The target is a biotin-requiring enzyme from Strongyloidea, possibly a single domain of it.

Target sequence: MQRPKEQKTDRKQHGAPMKGLIRDVKVKPGDQVKYSQTLFTVSAMKMEIGVKSKTAGTVKAVLFPAGTFVEAGDLVVLIDPR

Starting antibody Fv, numbered sequentially along each chain: VH: QVQLQQSGAELVKPGASVKLSCTPSGFSITSRYIQWVKQRPEQGLEWIGRIDPSKGDIKYDPKFQGKATITADTSSNTAYLQLSSLTSEDTAVYYCASGSPDKGLKSYFSYWGQGTTVTVSS VL: DIEMTQSPSSLGVSVGEKVTMSCKSSQNLRIPGSQIYLLAWYQQKPGQSPKLLIYWAVLNYSGVPDRFTGTGSGTDFTLTISSVKAEDLAVYYCQQLYKTPPTFGAGTKLELK

Predicted complex (target, then binder):
């Protein structure tokens, strides 16, 4: 199964920055988020990196739960800026 | 600039066969699936089948087994749909479609040809 | 086969209106272990071939305006046009890609009042 990948030029799409484990997902569909608000975290090699929203808006989708192993670029959270 | 160029309209008699072509520009057919879809007048879309030209792997909707034969010629970068034993039920527009090779869309219907009208009349 | 049921079959609108249309599948379209749904939406204008609008239920394909929004989960999916333009008058089809054969709905025709 091929997974959706983040399109870096689309501010609505938020993917994993690296290969690792989704440690925490801090949002759910319907939540309001602000620019730069942390949406989820990915851990690898004892590091944890937070992925921040590129836009204010409403969480449209969360594609994977915490505990999911991801590859770099895997799409995880989609924001509707409206 | 991706385009799927399909062969021209066909007017054929019942019982005959017809072979339709689909030639992409801007990509090799070996990089993705080529899909075939039927649309009867005033009706919806029906998937006929698809081919993976890199492997020669073909799948059909069971409703079209025995009616449709899907092939590809990688040297001419062209996929084909042959329809046999034509009846008035085969009068339709036939589309080819293909996916994008990246972003997990290889098996999707990202690009569509312009369609080929087949008219079966006595 | 997975049956795809679209409603309404046609819908009359004025330019500038918000419209929604429904697509229901006979089986869940979710990829296990995810919230990815293998559902696409297509637009077909009179005399033209279909064009991909939405894939994975929620993602706009390249070049598709933001006024088009796909939502839904499980078996229930919605296409929304936030402010209809005259150029949006078309038949809209949903399609599942979860199982072979990848079946289409019967379509929703969007017309001017």
């Amino acid at each position: 199964m091929q997974r959706p990948k983040e399109q870096k030029t689309d501010r609505k799409q938020h993917g994993a920055p690296m290969k690792g484990l989704i440690r925490d997902v801090k949002v759910k569909p319907g939540d309001q988020v602000k620019y730069s608000q942390t949406l989820f975290t990915v851990s690898a090699m004892k590091m944890e990196i937070g992925v921040k929203s590129k836009t204010a808006g409403t969480v449209k989708a969360v594609l994977f739960p915490a505990g999911t192993f991801v590859e770099a670029g895997d799409l995880v959270v989609l924001i509707d800026p409206r | 600039q991706v385009q799927l160029q399909q062969s021209g309209a066909e007017l054929v008699k019942p019982g005959a066969s017809v072979k339709l072509s689909c030639t992409p520009s801007g990509f090799s057919i070996t990089s993705r699936y080529i899909q075939w879809v039927k649309q009867r007048p005033e009706q919806g879309l029906e998937w006929i089948g698809r081919i993976d030209p890199s492997k020669g792997d073909i799948k059909y909707d069971p409703k079209f087994q025995g009616k449709a034969t899907i092939t590809a010629d990688t040297s001419s970068n062209t996929a084909y749909l042959q329809l046999s034993s034509l009846t008035s039920e085969d009068t339709a527009v036939y589309y080819c479609a293909s996916g994008s090779p990246d972003k997990g869309l290889k098996s999707y219907f990202s690009y569509w040809g312009q369609g080929t009208t087949v008219t079966v009349s006595s | 086969d997975i049956e795809m049921t679209q409603s309404p079959s046609s819908l009359g609108v004025s330019v500038g209106e918000k419209v929604t249309m429904s697509c229901k599948s006979s089986q869940n379209l979710r990829i296990p272990g995810s919230q990815i749904y293998l559902l696409a939406w297509y637009q077909q204008k009179p005399g033209q071939s279909p064009k991909l609008l939405i894939y994975w239920a929620v993602l706009n394909y390249s070049g598709v305006p933001d006024r088009f929004t796909g939502t839904g989960s499980g078996t229930d999916f919605t296409l929304t046009i936030s402010s209809v333009k005259a150029e949006d008058l078309a038949v809209y089809y949903c399609q599942q890609l979860y199982k072979t054969p990848p079946t289409f709905g019967a379509g929703t025709k969007l017309e001017l009042k």

All structures and outcomes described here were computed, with each design judged at its predicted interface, and none was measured.

## Design 1: heavy Gly104Asp

Heavy Gly104Asp, in CDR-H3, was predicted to impair binding relative to the starting design. Aspartate adds a negative charge and restricts a backbone that glycine leaves flexible. Neither antibody could be placed reliably on the target, however, so no contact explained the loss. The starting design remained the running best.

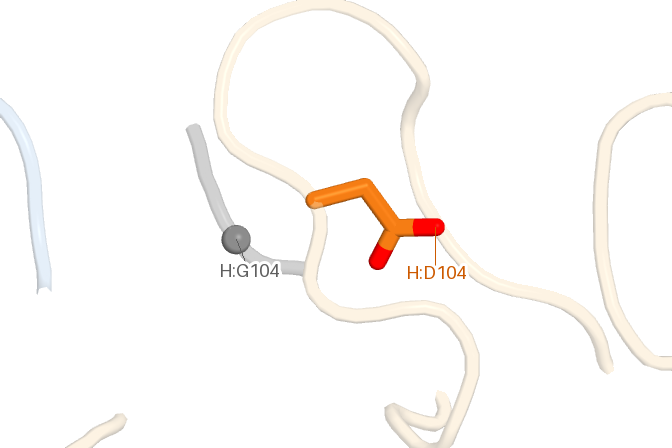
Heavy Gly104Asp, with the old binder overlaid on the new pose and no target residue near enough to draw; close-ups show the old side chain in gray, the new in orange and target residues in blue. These views use one predicted model apiece and draw its polar contacts as dashes; the text counts only contacts that most of the models share.

## Design 2: light Tyr55Phe

Light Tyr55Phe, in the framework just before CDR-L2, came out behind in the prediction and was dropped. The substitution kept the aromatic ring and removed its hydroxyl. With the pose still uncertain, there was no telling whether that group had a partner on the target.

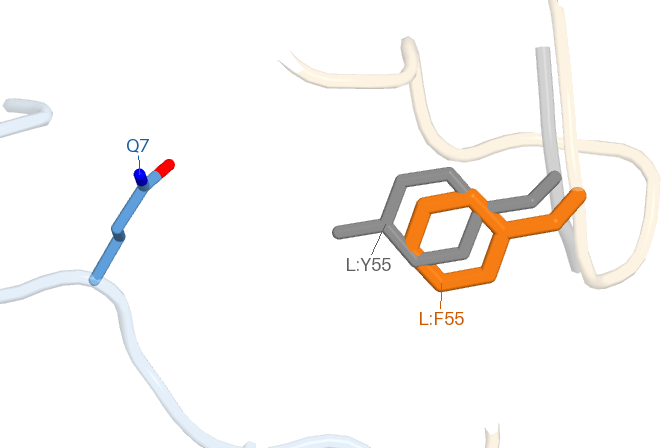
Light Tyr55Phe, shown with target Gln7.

## Design 3: light Val58Asn and Leu59Phe

With light Val58Asn and Leu59Phe together in CDR-L2, predicted affinity was lower. One aliphatic side chain became polar and its neighbor became a larger aromatic. No dependable pose emerged, and the effect could not be divided between them. Neither was kept.

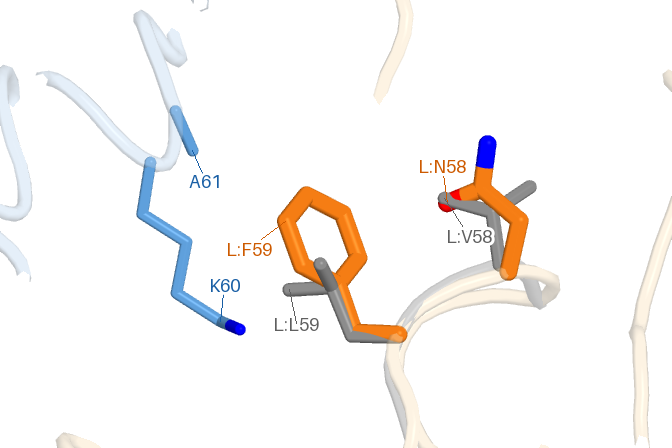
Light Val58Asn and Leu59Phe with target Lys60 and Ala61, the old binder overlaid on the new pose.

## Design 4: heavy Gly104Phe

Heavy Gly104Phe was predicted to impair binding, leaving the running best unchanged. The binding mode again stayed unresolved. Since an acid and a large hydrophobe had both fared worse here, CDR-H3 may have needed the small size or backbone freedom of glycine.

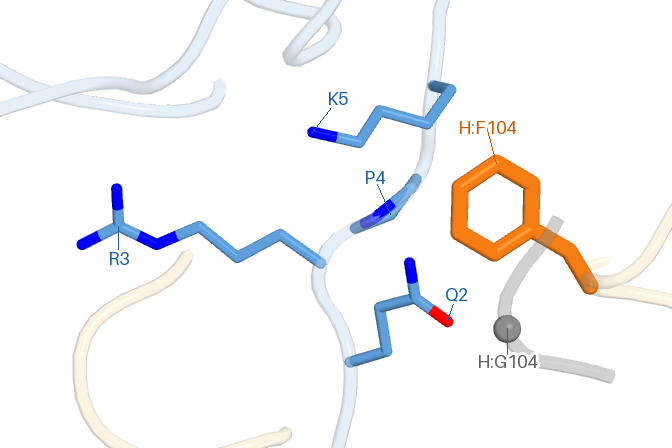
Heavy Gly104Phe, shown with target Gln2, Arg3, Pro4 and Lys5.

## Design 5: light Val58Asn

Light Val58Asn on its own also came out behind the starting design in the prediction and was discarded. Asparagine was therefore unfavorable even without phenylalanine beside it. A preference for a nonpolar side chain was plausible, though there was no trustworthy pose to check it against.

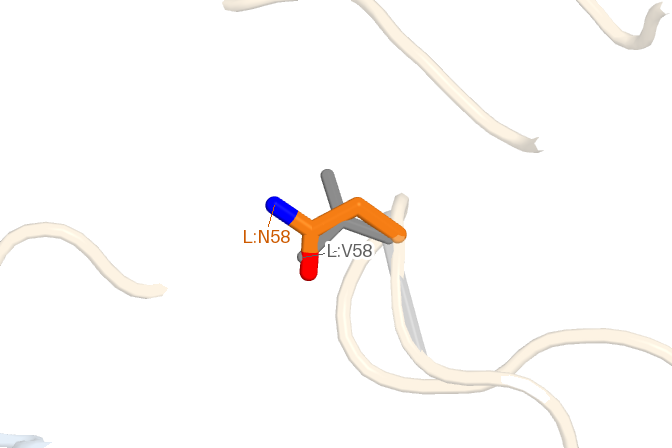
Light Val58Asn, with the old binder overlaid on the new pose and no target residue within drawing range.

## Design 6: heavy Lys103Arg and light Val58Ile

Heavy Lys103Arg in CDR-H3, combined with light Val58Ile in CDR-L2, was predicted to improve binding, and this design became the running best. The antibody now had a credible pose. Heavy Arg103 lay against target Gln7, while light Ile58 packed on target Lys60 and Leu78, both in strands, and hydrogen-bonded to Lys60 through its backbone.

Isoleucine's extra carbon probably suited the surface offered by a leucine and the aliphatic stem of a lysine. Arginine kept the positive charge while adding a broad, flat end group. Either substitution, or both, could have produced the gain.

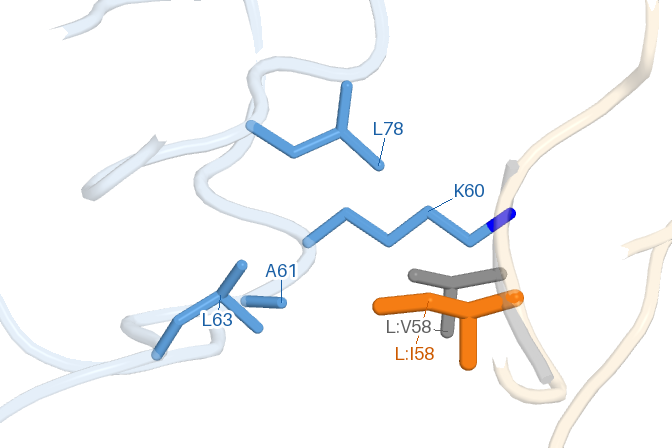
Light Val58Ile, shown with target Lys60, Ala61, Leu63 and Leu78.

## Design 7: heavy Gly104Ala and light Leu59Pro

Predicted affinity was far lower with heavy Gly104Ala and light Leu59Pro, and both were rejected. In the running best, heavy Gly104 grazed target Gln2, Arg3 and Lys5, and light Leu59 rested on target Leu75 and Leu78. After the substitutions, the pose was no longer reliable.

Proline would shorten the hydrophobic reach of CDR-L2 and constrain its backbone, while alanine again took away the glycine in CDR-H3. Both were plausible causes, and this design did not separate them.

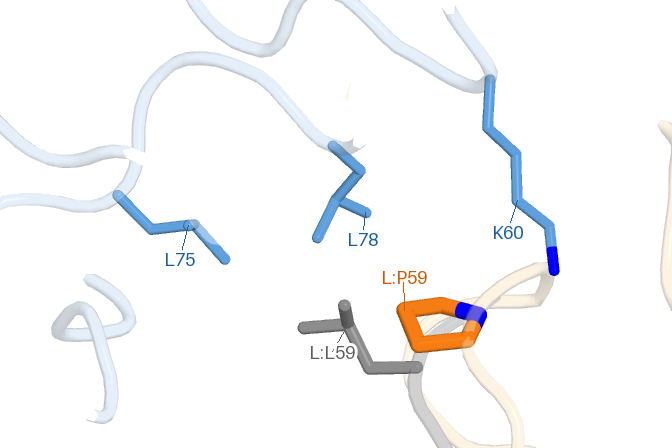
Light Leu59Pro, shown with target Lys60, Leu75 and Leu78.

## Design 8: light Tyr55Phe

Light Tyr55Phe, now made on the running best from design 6, was again predicted to impair binding and was not kept. Tyrosine had only brushed target Gln13, and phenylalanine held no consistent target contact. Heavy Arg103 also lost its packing on target Gln7, suggesting that the effect involved a small rearrangement beyond the substituted site.

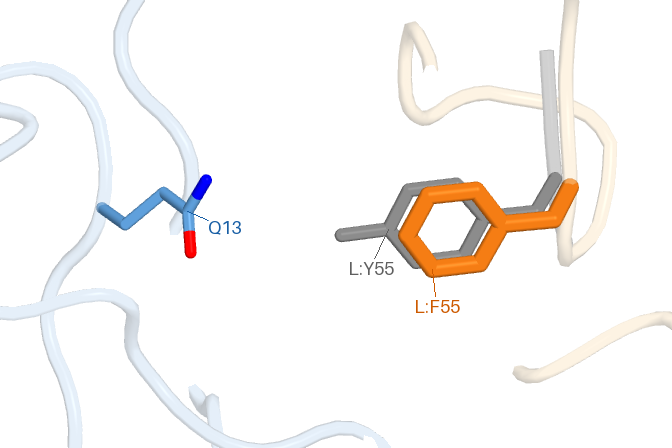
Light Tyr55Phe, shown with target Gln13.

## Design 9: heavy Gly99Ser

Heavy Gly99Ser, at the base of CDR-H3, came out ahead in the prediction and was carried forward. Neither residue made a persistent contact with the target, so the interface offered no direct explanation. Serine may have steadied the loop by narrowing its range of backbone conformations.

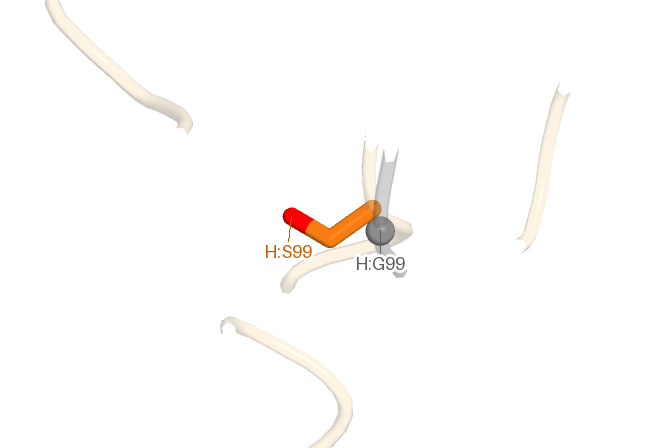
Heavy Gly99Ser, with no target residue close enough to be drawn.

## Design 10: heavy Ser107Leu

Predicted affinity was higher with heavy Ser107Leu in CDR-H3, which joined the running best. Serine had just reached target Gln2, whereas leucine packed against it. A longer nonpolar side chain can cover the methylenes of a glutamine, which may account for the gain.

The rest of the loop adjusted too. Heavy Lys106 lost a backbone hydrogen bond to target Gln2, and heavy Arg103 shifted from target Gln7 onto Lys5, bringing like charges close together. The predicted improvement came despite those apparent costs.

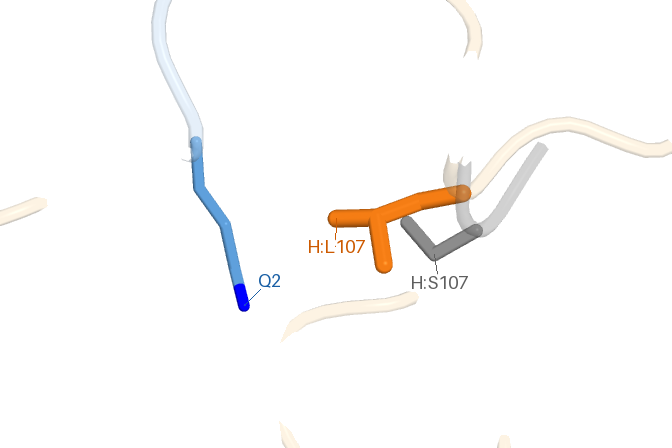
Heavy Ser107Leu, shown with target Gln2.

## Design 11: heavy Tyr33Pro

Heavy Tyr33Pro, in CDR-H1, was predicted to improve binding and was retained. Neither tyrosine nor proline steadily engaged the target, and light Ile58 actually lost its backbone hydrogen bond to target Lys60. The contacts thus left the gain unexplained. Stiffening CDR-H1 or removing a bulky ring might have helped indirectly.

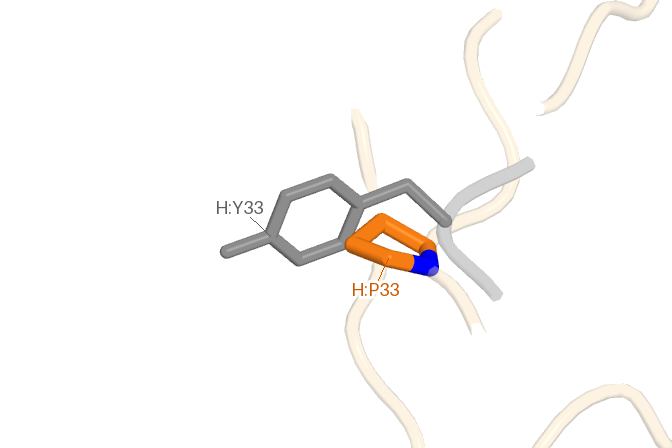
Heavy Tyr33Pro, with no target residue near enough to show.

## Design 12: heavy Asp102Glu and light Leu38Val

The pairing of heavy Asp102Glu in CDR-H3 with light Leu38Val in CDR-L1 came out ahead in the prediction, giving a new running best. Glutamate, a methylene longer than aspartate, made glancing contact with target Gln7 where there had been nothing steady. Light position 38 had no regular target contact with either side chain, but nearby light Ile36 gained packing on target Leu63.

The smaller valine may have let CDR-L1 settle against the target, although the two substitutions' contributions could not be distinguished.

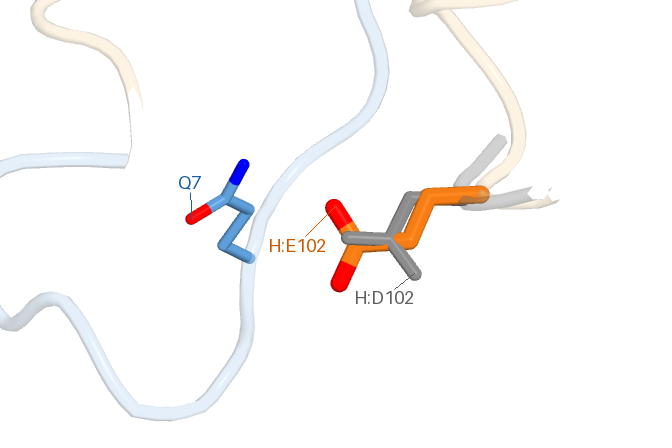
Heavy Asp102Glu, shown with target Gln7.

## Design 13: heavy Arg103Ile and light Leu59Phe

Heavy Arg103Ile with light Leu59Phe came out far behind in the prediction, and the running best stood. Heavy Arg103 had been packing on target Lys5 and hydrogen-bonding to the backbone of target Ala72. Isoleucine kept the packing and removed the like-charge pairing, but could not make that bond. Heavy Leu107 also lost its packing on target Gln2.

Light Phe59 preserved leucine's contacts with target Leu75 and Leu78 and extended to Gln13 and Leu63, so wider contact did not ensure a better prediction. The missing hydrogen bond could have been responsible, or the larger ring could have displaced the antibody.

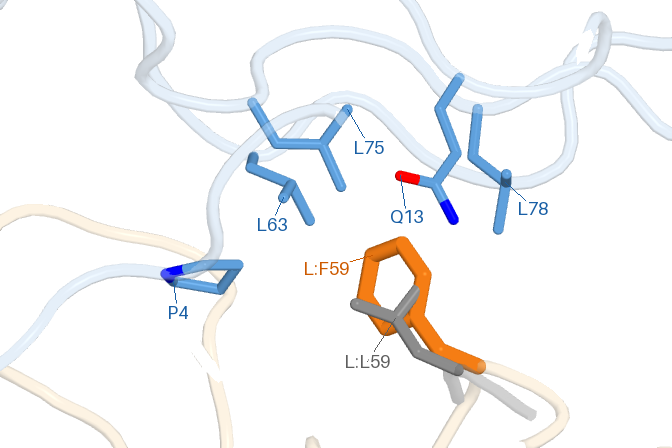
Light Leu59Phe, shown with target Pro4, Gln13, Leu63, Leu75 and Leu78.

## Design 14: light Tyr55Val

Light Tyr55Val left predicted affinity essentially unchanged, and tyrosine was kept. By this stage the tyrosine hydrogen-bonded to target Gln7, whereas valine made no lasting target contact. That bond therefore appeared dispensable. Loss of the hydroxyl alone could not readily explain the earlier phenylalanine results, since valine lacks it too, although the surrounding antibody had changed in between.

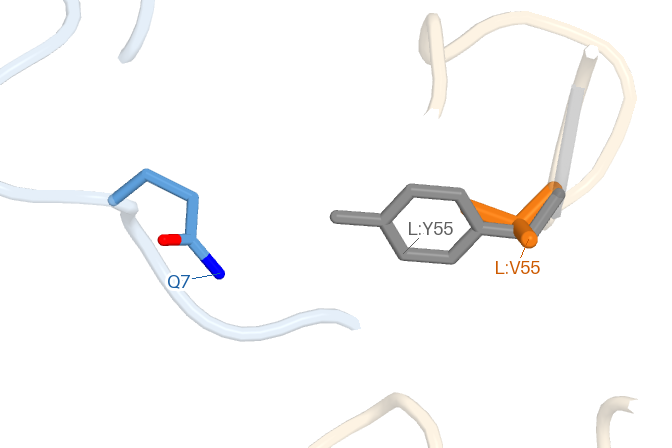
Light Tyr55Val, shown with target Gln7.

## Design 15: light Ile58Ala

Trimming CDR-L2 with light Ile58Ala was predicted to impair binding, so isoleucine stayed. It had packed on target Leu78, while alanine only skimmed Leu78 and Lys60. Together with the asparagine result, this suggested that the position needed a nonpolar side chain large enough to cover the target's leucine.

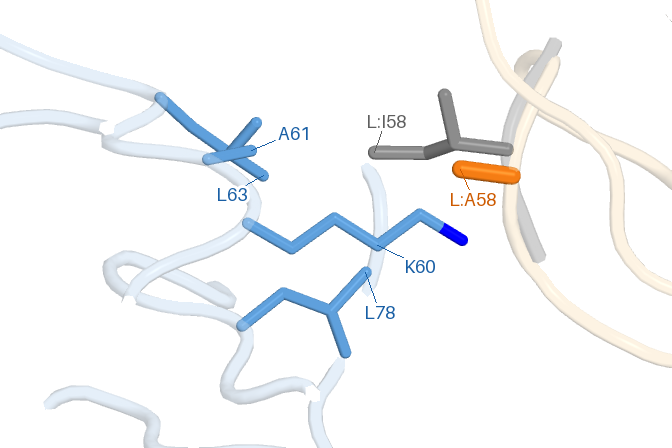
Light Ile58Ala, shown with target Lys60, Ala61, Leu63 and Leu78.

## Design 16: light Ser34Ile

For light Ser34Ile, in CDR-L1, predicted affinity was lower, and the substitution was set aside. Both residues packed on target Phe64, so the contacts did not account for the difference. Isoleucine might seem a natural partner for an aromatic ring, but its branched bulk may have fitted this loop less well than a small, polar serine.

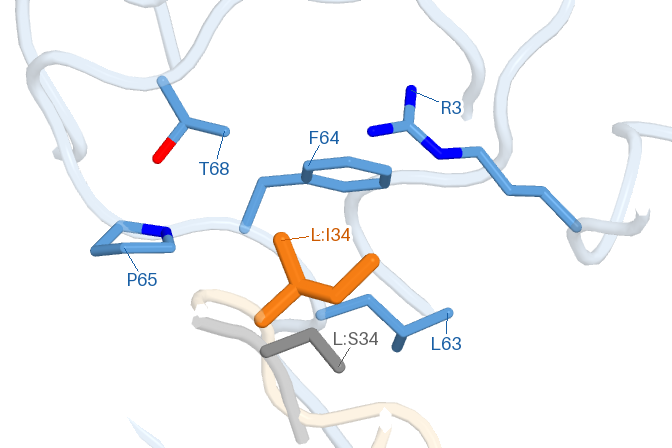
Light Ser34Ile, shown with target Arg3, Leu63, Phe64, Pro65 and Thr68.

## The overall best

Design 12 was the best overall, far ahead of the start in predicted binding and with a confidently modelled interface. It carried heavy Tyr33Pro, Gly99Ser, Asp102Glu, Lys103Arg and Ser107Leu, together with light Leu38Val and Val58Ile.

Its sequence: VH: QVQLQQSGAELVKPGASVKLSCTPSGFSITSRPIQWVKQRPEQGLEWIGRIDPSKGDIKYDPKFQGKATITADTSSNTAYLQLSSLTSEDTAVYYCASSSPERGLKLYFSYWGQGTTVTVSS VL: DIEMTQSPSSLGVSVGEKVTMSCKSSQNLRIPGSQIYVLAWYQQKPGQSPKLLIYWAILNYSGVPDRFTGTGSGTDFTLTISSVKAEDLAVYYCQQLYKTPPTFGAGTKLELK

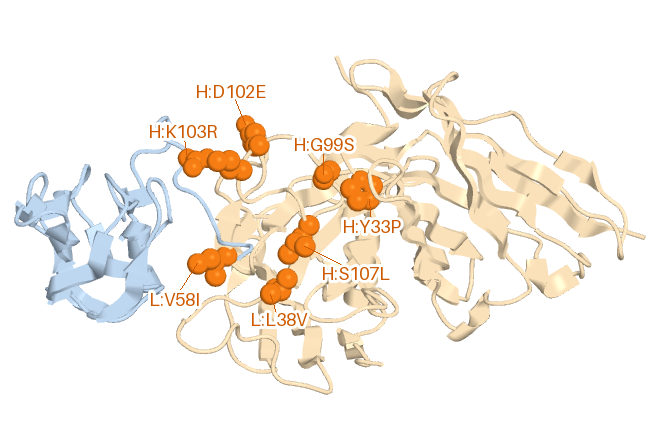
The whole final complex, with the target in pale blue, the binder in pale orange and side chains that differ from the start as orange spheres.

## What this target wants from a binder

The predictions favored hydrophobic packing, supplied mostly by the light chain. Light Ile58 and Leu59 covered target Leu78, with Leu59 also reaching Leu75, and medium-sized aliphatic side chains appeared to suit this patch. In CDR-L1, a small Ser34 met target Phe64, Gln35 packed on target Leu63 and formed a backbone-to-backbone hydrogen bond with it, and Ile36 lay against target Pro4, Leu63 and Phe64. Light Gly70 added a backbone hydrogen bond to target Lys60.

At the target's N-terminus, the modelled interface used the broad ring of light Trp56 over Gln2, Arg3 and Pro4, and the aliphatic heavy Leu107 on Gln2. Heavy position 103 appeared to suit a long hydrogen-bond donor able to reach the backbone of target Ala72, even beside Lys5, although arginine was never tested in isolation. Away from the target, the predictions also favored heavy Pro33 and Ser99.

They argued against replacing heavy Gly104, and against alanine or asparagine at light 58, isoleucine at light 34 and phenylalanine at light 55, where valine was tolerated. Proline or phenylalanine at light 59 and isoleucine at heavy 103 also warranted caution, though each came out behind in the predictions only alongside another substitution.